# Nanobody mutations against a molybdopterin synthase sulfur carrier subunit

A phenylalanine on a beta strand is the most distinctive residue of this site on the molybdopterin synthase sulfur carrier subunit from Bacillales. The strands around it are largely hydrophobic, while the adjoining loops carry mostly polar and charged side chains.

Target sequence: MESKIKVLCFADLGEKLGRSLEIPAETDLTAAELRQRVIKLYPQFQSDLQSCLIAVNQEYATGETMVNTGDEIAFIPPVSGG

Starting nanobody (VHH): QVQLQESGGGLVQPGGSLRLSCAASGFIFIIAGMSWVRQAPGEGREWVSYISPEDGDTYYADSVKGRFTIARDNVKNTLYLLMDSLKSDDTAVYYCARTSPFTDPRDIEDERIVWGQGTQVTVSS

Structure prediction before any mutation:
């Protein structure tokens, strides 16, 4: 049985993918694995998704940060293309 | 560390106006939901207004609709509450709060809410 992880997408990413996504996922998922799951769902936005920052519970995450259902997850494009 | 610093409170006559400010630091302001919550003497806290992340949607308690305006400046990491047509019933300590965009901001019992120290607004007839 598969859980879903809710993700908020900000700035241009939100316009491209929608402001809120629900991603089917196991409960033991890293931020890097979550990014790859989203890329698989939206391969046309792979470049945007690879360059975005991920925040978990209001803190920037590393690729190894664990994410679970109930966590507050944000995908944030780099500021002004930076 | 998360810090919320309110300012702009004071004593004002009924019908007057005030602008409250809340300087925010220690978190990613633009992705945060932000709220104003007030507490009148001898009462519990009452939700006043919420603004969603980015330049998001604004929401108001019925008691302040049409009189109060919430705004955010994502460059300066500052939350505002513009208060017009003030009444004696608006007398309270006003708290800035970082609230979750994933939960109903009107439910101010969420343990993840971060509170400022408050600024006193007194409307004296």
């Amino acid at each position: 049985m598969e859980s879903k992880i809710k993700v908020l997408c900000f700035a241009d990413l939100g316009e491209k993918l929608g402001r809120s996504l629900e991603i089917p996922a196991e409960t033991d998922l890293t931020a890097a694995e979550l990014r790859q799951r989203v890329i698989k769902l939206y391969p046309q936005f792979q470049s945007d998704l690879q360059s975005c920052l991920i925040a978990v519970n209001q803190e920037y995450a590393t690729g190894e940060t664990m994410v679970n259902t109930g966590d507050e997850i944000a995908f944030i494009p780099p500021v002004s293309g930076g | 560390q998360v810090q919320l610093q309110e300012s702009g409170g004071g004593l004002v006559q009924p019908g007057g106006s005030l602008r409250l400010s809340c300087a925010a630091s220690g978190f990613i302001f633009i992705i945060a939901g932000m709220s104003w919550v007030r507490q009148a003497p001898g009462e519990g806290r009452e939700w006043v207004s919420y603004i969603s992340p980015e330049d998001g949607d604004t929401y108001y308690a019925d008691s302040v609709k049409g009189r109060f305006t919430i705004a955010r400046d994502n460059v300066k990491n500052t939350l505002y509450l513009l208060m017009d047509s003030l009444k004696s019933d608006d007398t309270a300590v006003y708290y800035c709060a970082r609230t979750s965009p994933f939960t109903d901001p009107r439910d101010i019992e969420d343990e993840r809410i971060v509170w400022g120290q408050g600024t006193q607004v007194t409307v004296s007839s």

All structures and outcomes here came from computational prediction, not measurement, and real binding may differ. Residues are numbered sequentially along each chain, not by an antibody scheme.

In the starting model, the binder's CDR1 placed I28 against target Y60, and I31 against target F10, Q58 and I76. From CDR2, P53 and E54 also met target F10. In CDR3, R98 lay against target Q58, P101 and F102 covered target L8, and S100 and R112 made polar contacts with target E72. Each step applied mutations chosen by a script to the current lead, the best design up to that point.

## 1. I28→N

The CDR1 mutation I28→N was predicted to be harmful. Isoleucine had rested against the ring of target Y60, and with asparagine the binder could not be placed with confidence. A polar amide is probably a poor substitute for hydrocarbon against that ring. The starting design remained the current lead.

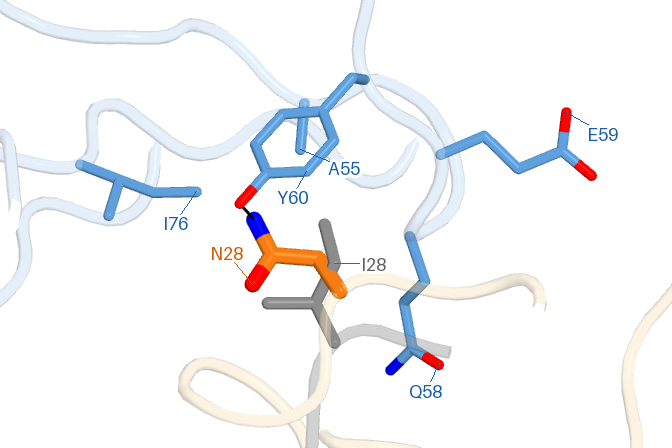
I28→N near target Q58, E59 and Y60, with the old side chain in gray, the new one in orange and target residues in blue. Each close-up shows one of several predicted models, with close polar atoms joined by dashes; the discussion ignores those that don't recur across predictions.

## 2. A32→R

With A32→R in CDR1, predicted affinity fell, and alanine was kept. It had only grazed target Q58, and the arginine variant gave no reliable complex. There may be too little room here for a long side chain.

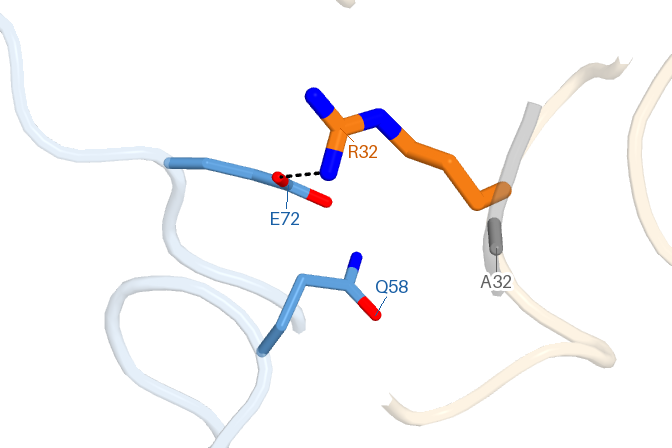
A32→R beside target Q58 and E72.

## 3. I31→L and R112→K

Combining I31→L in CDR1 with R112→K in CDR3 ranked lower, so neither was adopted. Binder I31 had fitted among target F10, Q58 and I76, while binder R112 formed a salt bridge with target E72. The variant's docking was uncertain. Leucine keeps the hydrophobicity and lysine the charge, which suggests that shape mattered, though the two effects could not be separated.

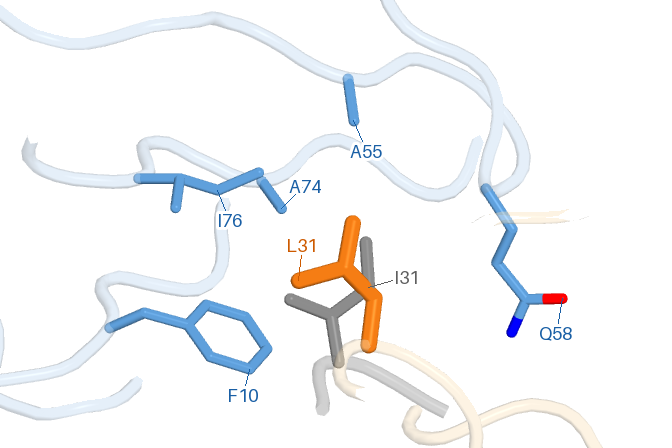
I31→L among target F10, Q58, A74 and I76.

## 4. F102→L and R112→S

The CDR3 pair F102→L and R112→S was predicted to be harmless. Leucine kept the phenylalanine's contacts with target K6, L8 and E72 but did not reach I73, and serine gave up the salt bridge to target E72. Meanwhile, binder I28 gained a backbone hydrogen bond with target Q58, and binder P101 settled against target E72. These gains may have offset the losses. The current lead was unchanged.

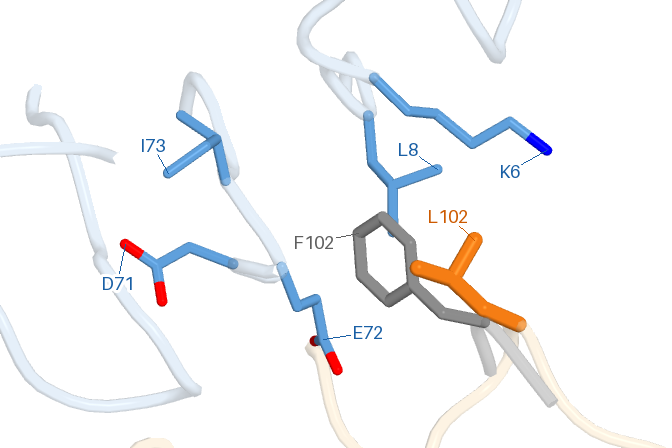
F102→L with target K6, L8, E72 and I73.

## 5. I31→G

I31→G in CDR1 was expected to hurt and was dropped. It removed the side chain that had met target F10, Q58 and I76, and no dependable binding mode emerged. Glycine probably left that largely hydrophobic patch uncovered, and it may also have loosened the loop.

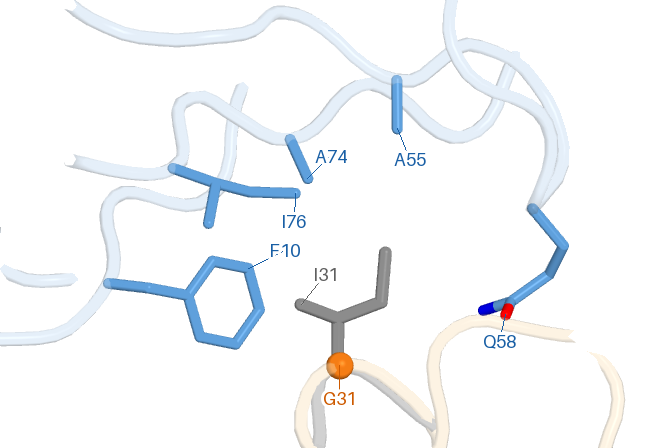
I31→G, laid onto the earlier design's pose, near target F10, Q58 and I76.

## 6. A32→L and F102→N

For A32→L in CDR1 with F102→N in CDR3, the predicted effect was strongly negative. Binder A32 had sat at the fringe of target Q58, and binder F102 had spanned target K6, L8, E72 and I73. The new contacts could not be modelled reliably. Crowding at position 32, loss of nonpolar surface at 102, or both could account for the result. Both mutations were discarded.

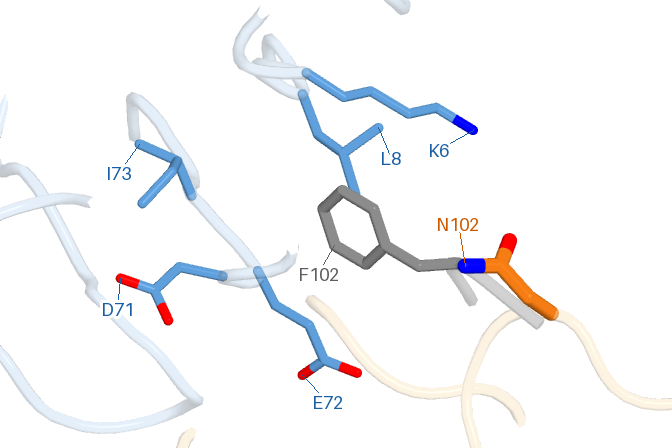
F102→N with target K6, L8, E72 and I73.

## 7. E54→F

With E54→F in CDR2, predicted affinity rose. Glutamate had touched target F10 and formed a hydrogen bond to the backbone of target A11. Phenylalanine lost that bond but spread across target L8, F10 and R19, and binder D55 gained a salt bridge with target R19.

An aromatic ring can lie against leucine, another ring or the flat end of an arginine, so the broader packing and new charge pair plausibly outweighed the lost bond in this background. The variant became the current lead.

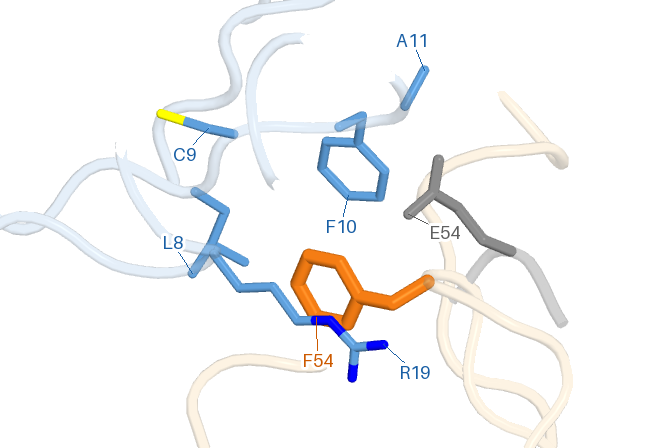
E54→F beside target L8, F10, A11 and R19.

## 8. I30→F

The CDR1 mutation I30→F ranked higher and was carried forward. Isoleucine had made only glancing contact with target F10, whereas phenylalanine lay against target I76, a suitably nonpolar partner.

Other contacts appeared too. Binder F27 met target Q58, the backbones of binder I28 and target Q58 formed a hydrogen bond, and binder D57 made a salt bridge with target R19. The benefit may therefore have come partly from how the loops were seated.

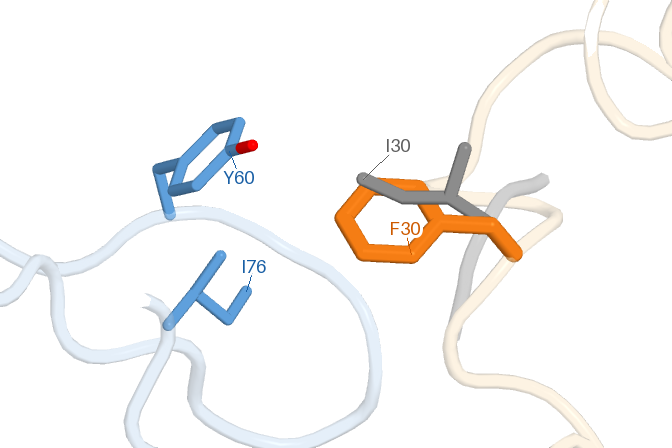
I30→F near target Y60 and I76.

## 9. T103→N and D107→T

Together, T103→N and D107→T in CDR3 were predicted to be helpful, and both entered the current lead. Neither original residue had a persistent contact with the target. Afterwards, binder N103 just brushed target K6, and binder T107 still had no steady partner. The contacts did not explain the gain, and neither mutation was tested alone.

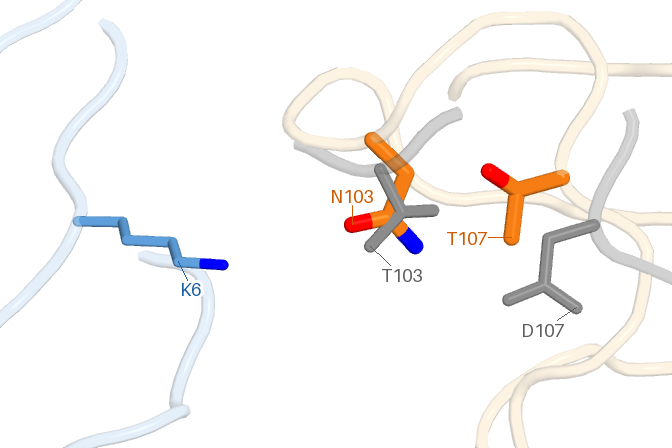
T103→N and D107→T with target K6.

## 10. P101→F

P101→F in CDR3 had a negative predicted effect, so proline stayed. Like proline, phenylalanine lay against target L8, and it added packing and a backbone hydrogen bond with target E72. The extra contacts did not account for a lower rank. Possibly the surrounding binder, as it then stood, accommodated the larger residue poorly.

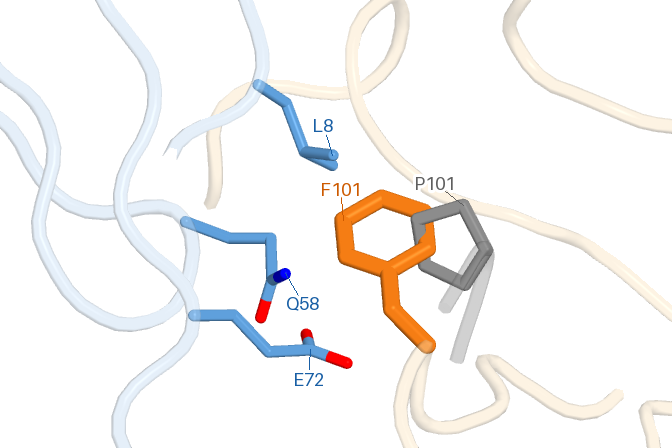
P101→F near target L8, Q58 and E72.

## 11. I108→G

After I108→G in CDR3, predicted affinity fell sharply, and the mutation was rejected. Neither residue engaged the target consistently. In the variant, however, binder D110 came close to the likewise negative target E72, and binder R112 pressed against that glutamate. Isoleucine may have supported the shape of CDR3, with glycine letting the loop shift into a repulsive arrangement.

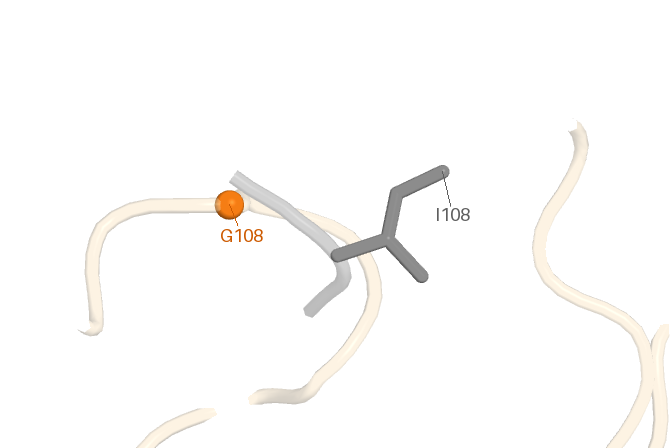
I108→G, with no target residue close enough to be drawn.

## 12. I28→M and R98→L

The variant with I28→M in CDR1 and R98→L in CDR3 ranked far lower and was set aside. Methionine preserved the backbone bond to target Q58 and the packing along Q58, E59 and Y60, and it also reached target A55. Leucine lost the arginine's hydrogen bond to target Q58 and scarcely met that residue. This made position 98 the likelier source of the loss, although the pairing left the question open.

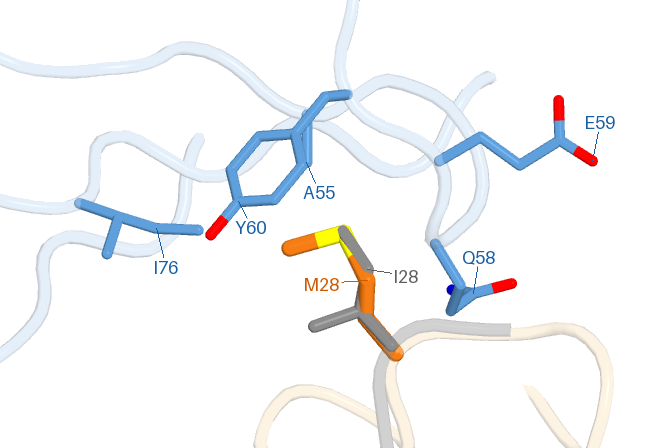
I28→M with target A55, Q58, E59 and Y60.

## 13. I28→E and R98→S

At the same positions, I28→E and R98→S were predicted to be very harmful. Both original residues had held target Q58, and without them the model found no trustworthy arrangement. Glutamate would bring a negative charge near target E59, while serine is probably too short to replace the arginine's hydrogen bond. Either could have contributed, and neither was kept.

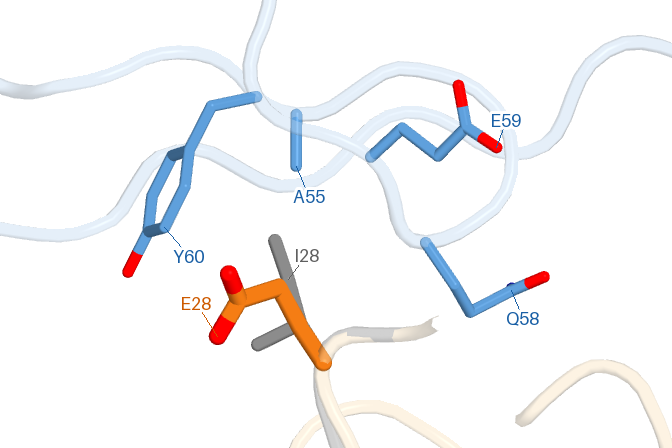
I28→E, laid onto the earlier design's pose, near target Q58, E59 and Y60.

## 14. I31→V and F54→E

I31→V in CDR1 with the reversion F54→E in CDR2 left predicted affinity about level. Valine kept the contacts with target F10, Q58 and I76 and added A74, while binder F30 now met target F10. Glutamate stayed on target F10 and regained its bond to the A11 backbone, but lost L8 and R19. The salt bridge from binder D57 to target R19 also disappeared.

Since F54 had been favored in step 7, valine, which is beta-branched like isoleucine, may have compensated for its removal. The current lead retained I31 and F54.

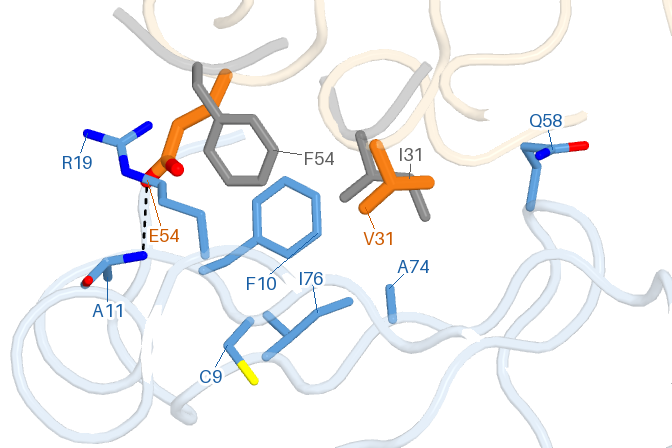
I31→V and F54→E with target F10, A11, R19, Q58, A74 and I76.

## 15. R98→H and R112→S

The CDR3 mutations R98→H and R112→S were expected to hurt badly, and both arginines stayed. Binder R98 had hydrogen-bonded to target Q58, and binder R112 by now bonded to the backbone of target G70. The variant could not be docked with any certainty. Because S112 had been tolerated in step 4, suspicion fell mainly on histidine's shorter reach at position 98.

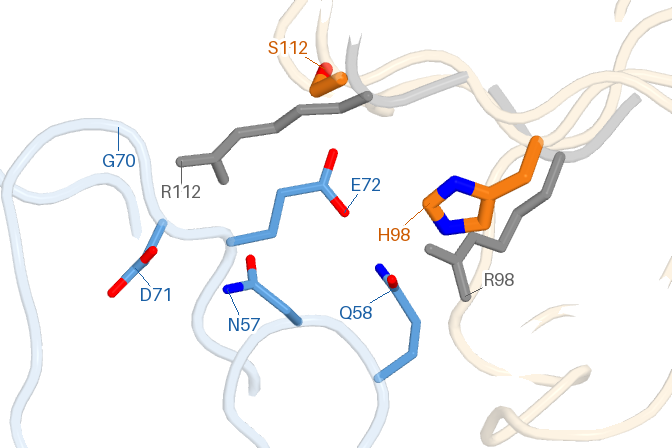
R98→H and R112→S near target Q58, G70 and E72.

## 16. F102→L and R112→N

Pairing F102→L with R112→N in CDR3 ranked lower, leaving the current lead in place. Leucine held on to target K6 and L8 but lost V7 and E72, and asparagine did not keep the bond to target G70. The similar pair in step 4 had been neutral, but there leucine still reached target E72 and new contacts formed elsewhere. The cost of a smaller side chain may thus depend on the rest of the binder.

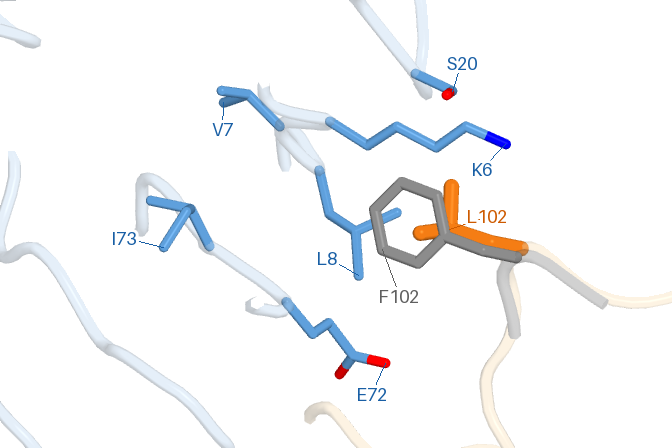
F102→L with target K6, V7, L8 and E72.

## 17. G33→A and P101→F

For G33→A in CDR1 with P101→F in CDR3, the predicted effect was positive, and the pair joined the current lead. Binder F101 kept the proline's contact with target L8 and added a backbone hydrogen bond to target E72. Unlike proline, phenylalanine has a backbone NH available for such bonds. Binder F102 also extended to target S20.

P101→F alone had ranked below the same lead in step 10, so alanine made the difference in this pairing. Position 33 had no stable target contact before or after, and the added methyl may have steadied the loops from within. G33→A was not tested by itself.

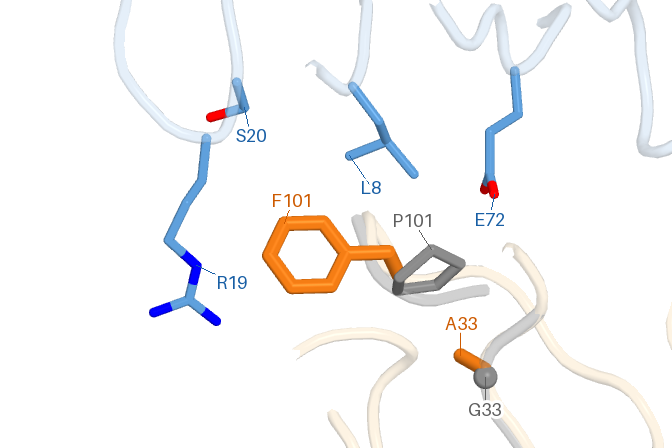
G33→A and P101→F with target L8, R19, S20 and E72.

## 18. R112→Q

R112→Q in CDR3 was predicted to be harmless. Glutamine lost the hydrogen bond to the backbone of target G70 and found no lasting replacement, suggesting that this bond contributed little. With no improvement, the current lead kept arginine.

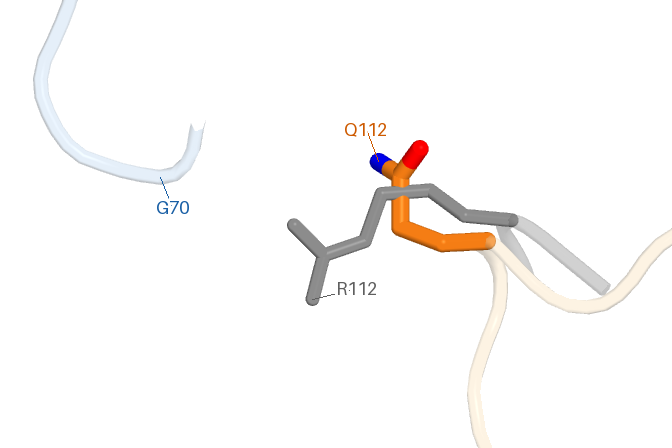
R112→Q near target G70.

## 19. A32→Y and F101→Y

With A32→Y in CDR1 and F101→Y in CDR3, predicted affinity fell steeply, and neither was retained. Binder A32 had lightly touched target Q58, and binder F101 had engaged target L8 and E72. The variant yielded no convincing complex. Crowding at position 32 would agree with steps 2 and 6, although a penalty from the new hydroxyl at 101 could not be excluded.

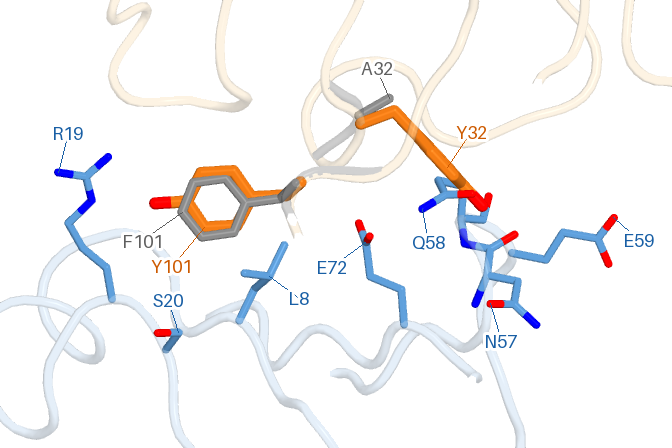
A32→Y and F101→Y, laid onto the earlier design's pose, near target L8, Q58 and E72.

## The final design

The best design overall came from step 17. It carried I30→F, G33→A, E54→F, P101→F, T103→N and D107→T, ranked far higher than the start, and had a confidently predicted interface.

Final sequence: QVQLQESGGGLVQPGGSLRLSCAASGFIFFIAAMSWVRQAPGEGREWVSYISPFDGDTYYADSVKGRFTIARDNVKNTLYLLMDSLKSDDTAVYYCARTSFFNDPRTIEDERIVWGQGTQVTVSS

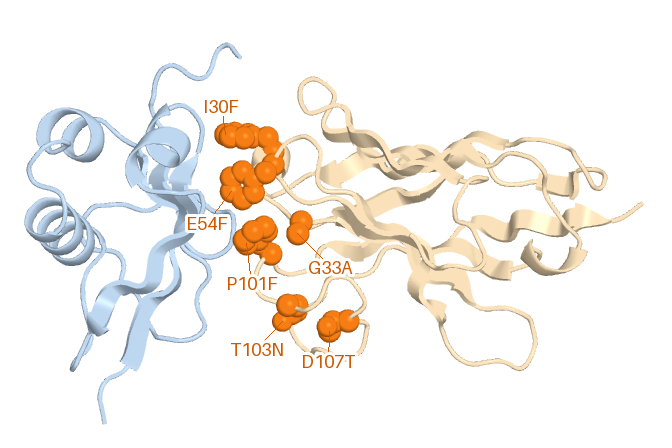
The final complex, with the target in pale blue, the binder in pale orange and side chains that differ from the start as orange spheres.

## What this target wants from a binder

The predictions favored hydrophobic cover over the target's strands. Binder F30 and a beta-branched residue at 31 covered target I76, binder I31, P53 and F54 surrounded target F10, and binder F102 lay along target K6 to L8. Phenylalanine at binder 101 was favored only alongside A33.

At the target's loops, the preferred designs combined packing with hydrogen bonds. Binder I28 supplied a nonpolar side chain against target Y60 and a backbone bond to target Q58. Binder R98 offered Q58 a long hydrogen-bond donor, and every variant lacking it ranked far lower, though each also carried another mutation. Binder S100 and the backbone of F101 bonded to target E72, and binder D57 paired with target R19. Binder R112 was more forgiving, accepting glutamine.

The predictions argued against bulk at binder position 32, polar replacements at 28, and glycine at 31 or 108. Less directly, they also disfavored a small polar residue at binder 102 and acidic side chains brought close to target E59 or E72.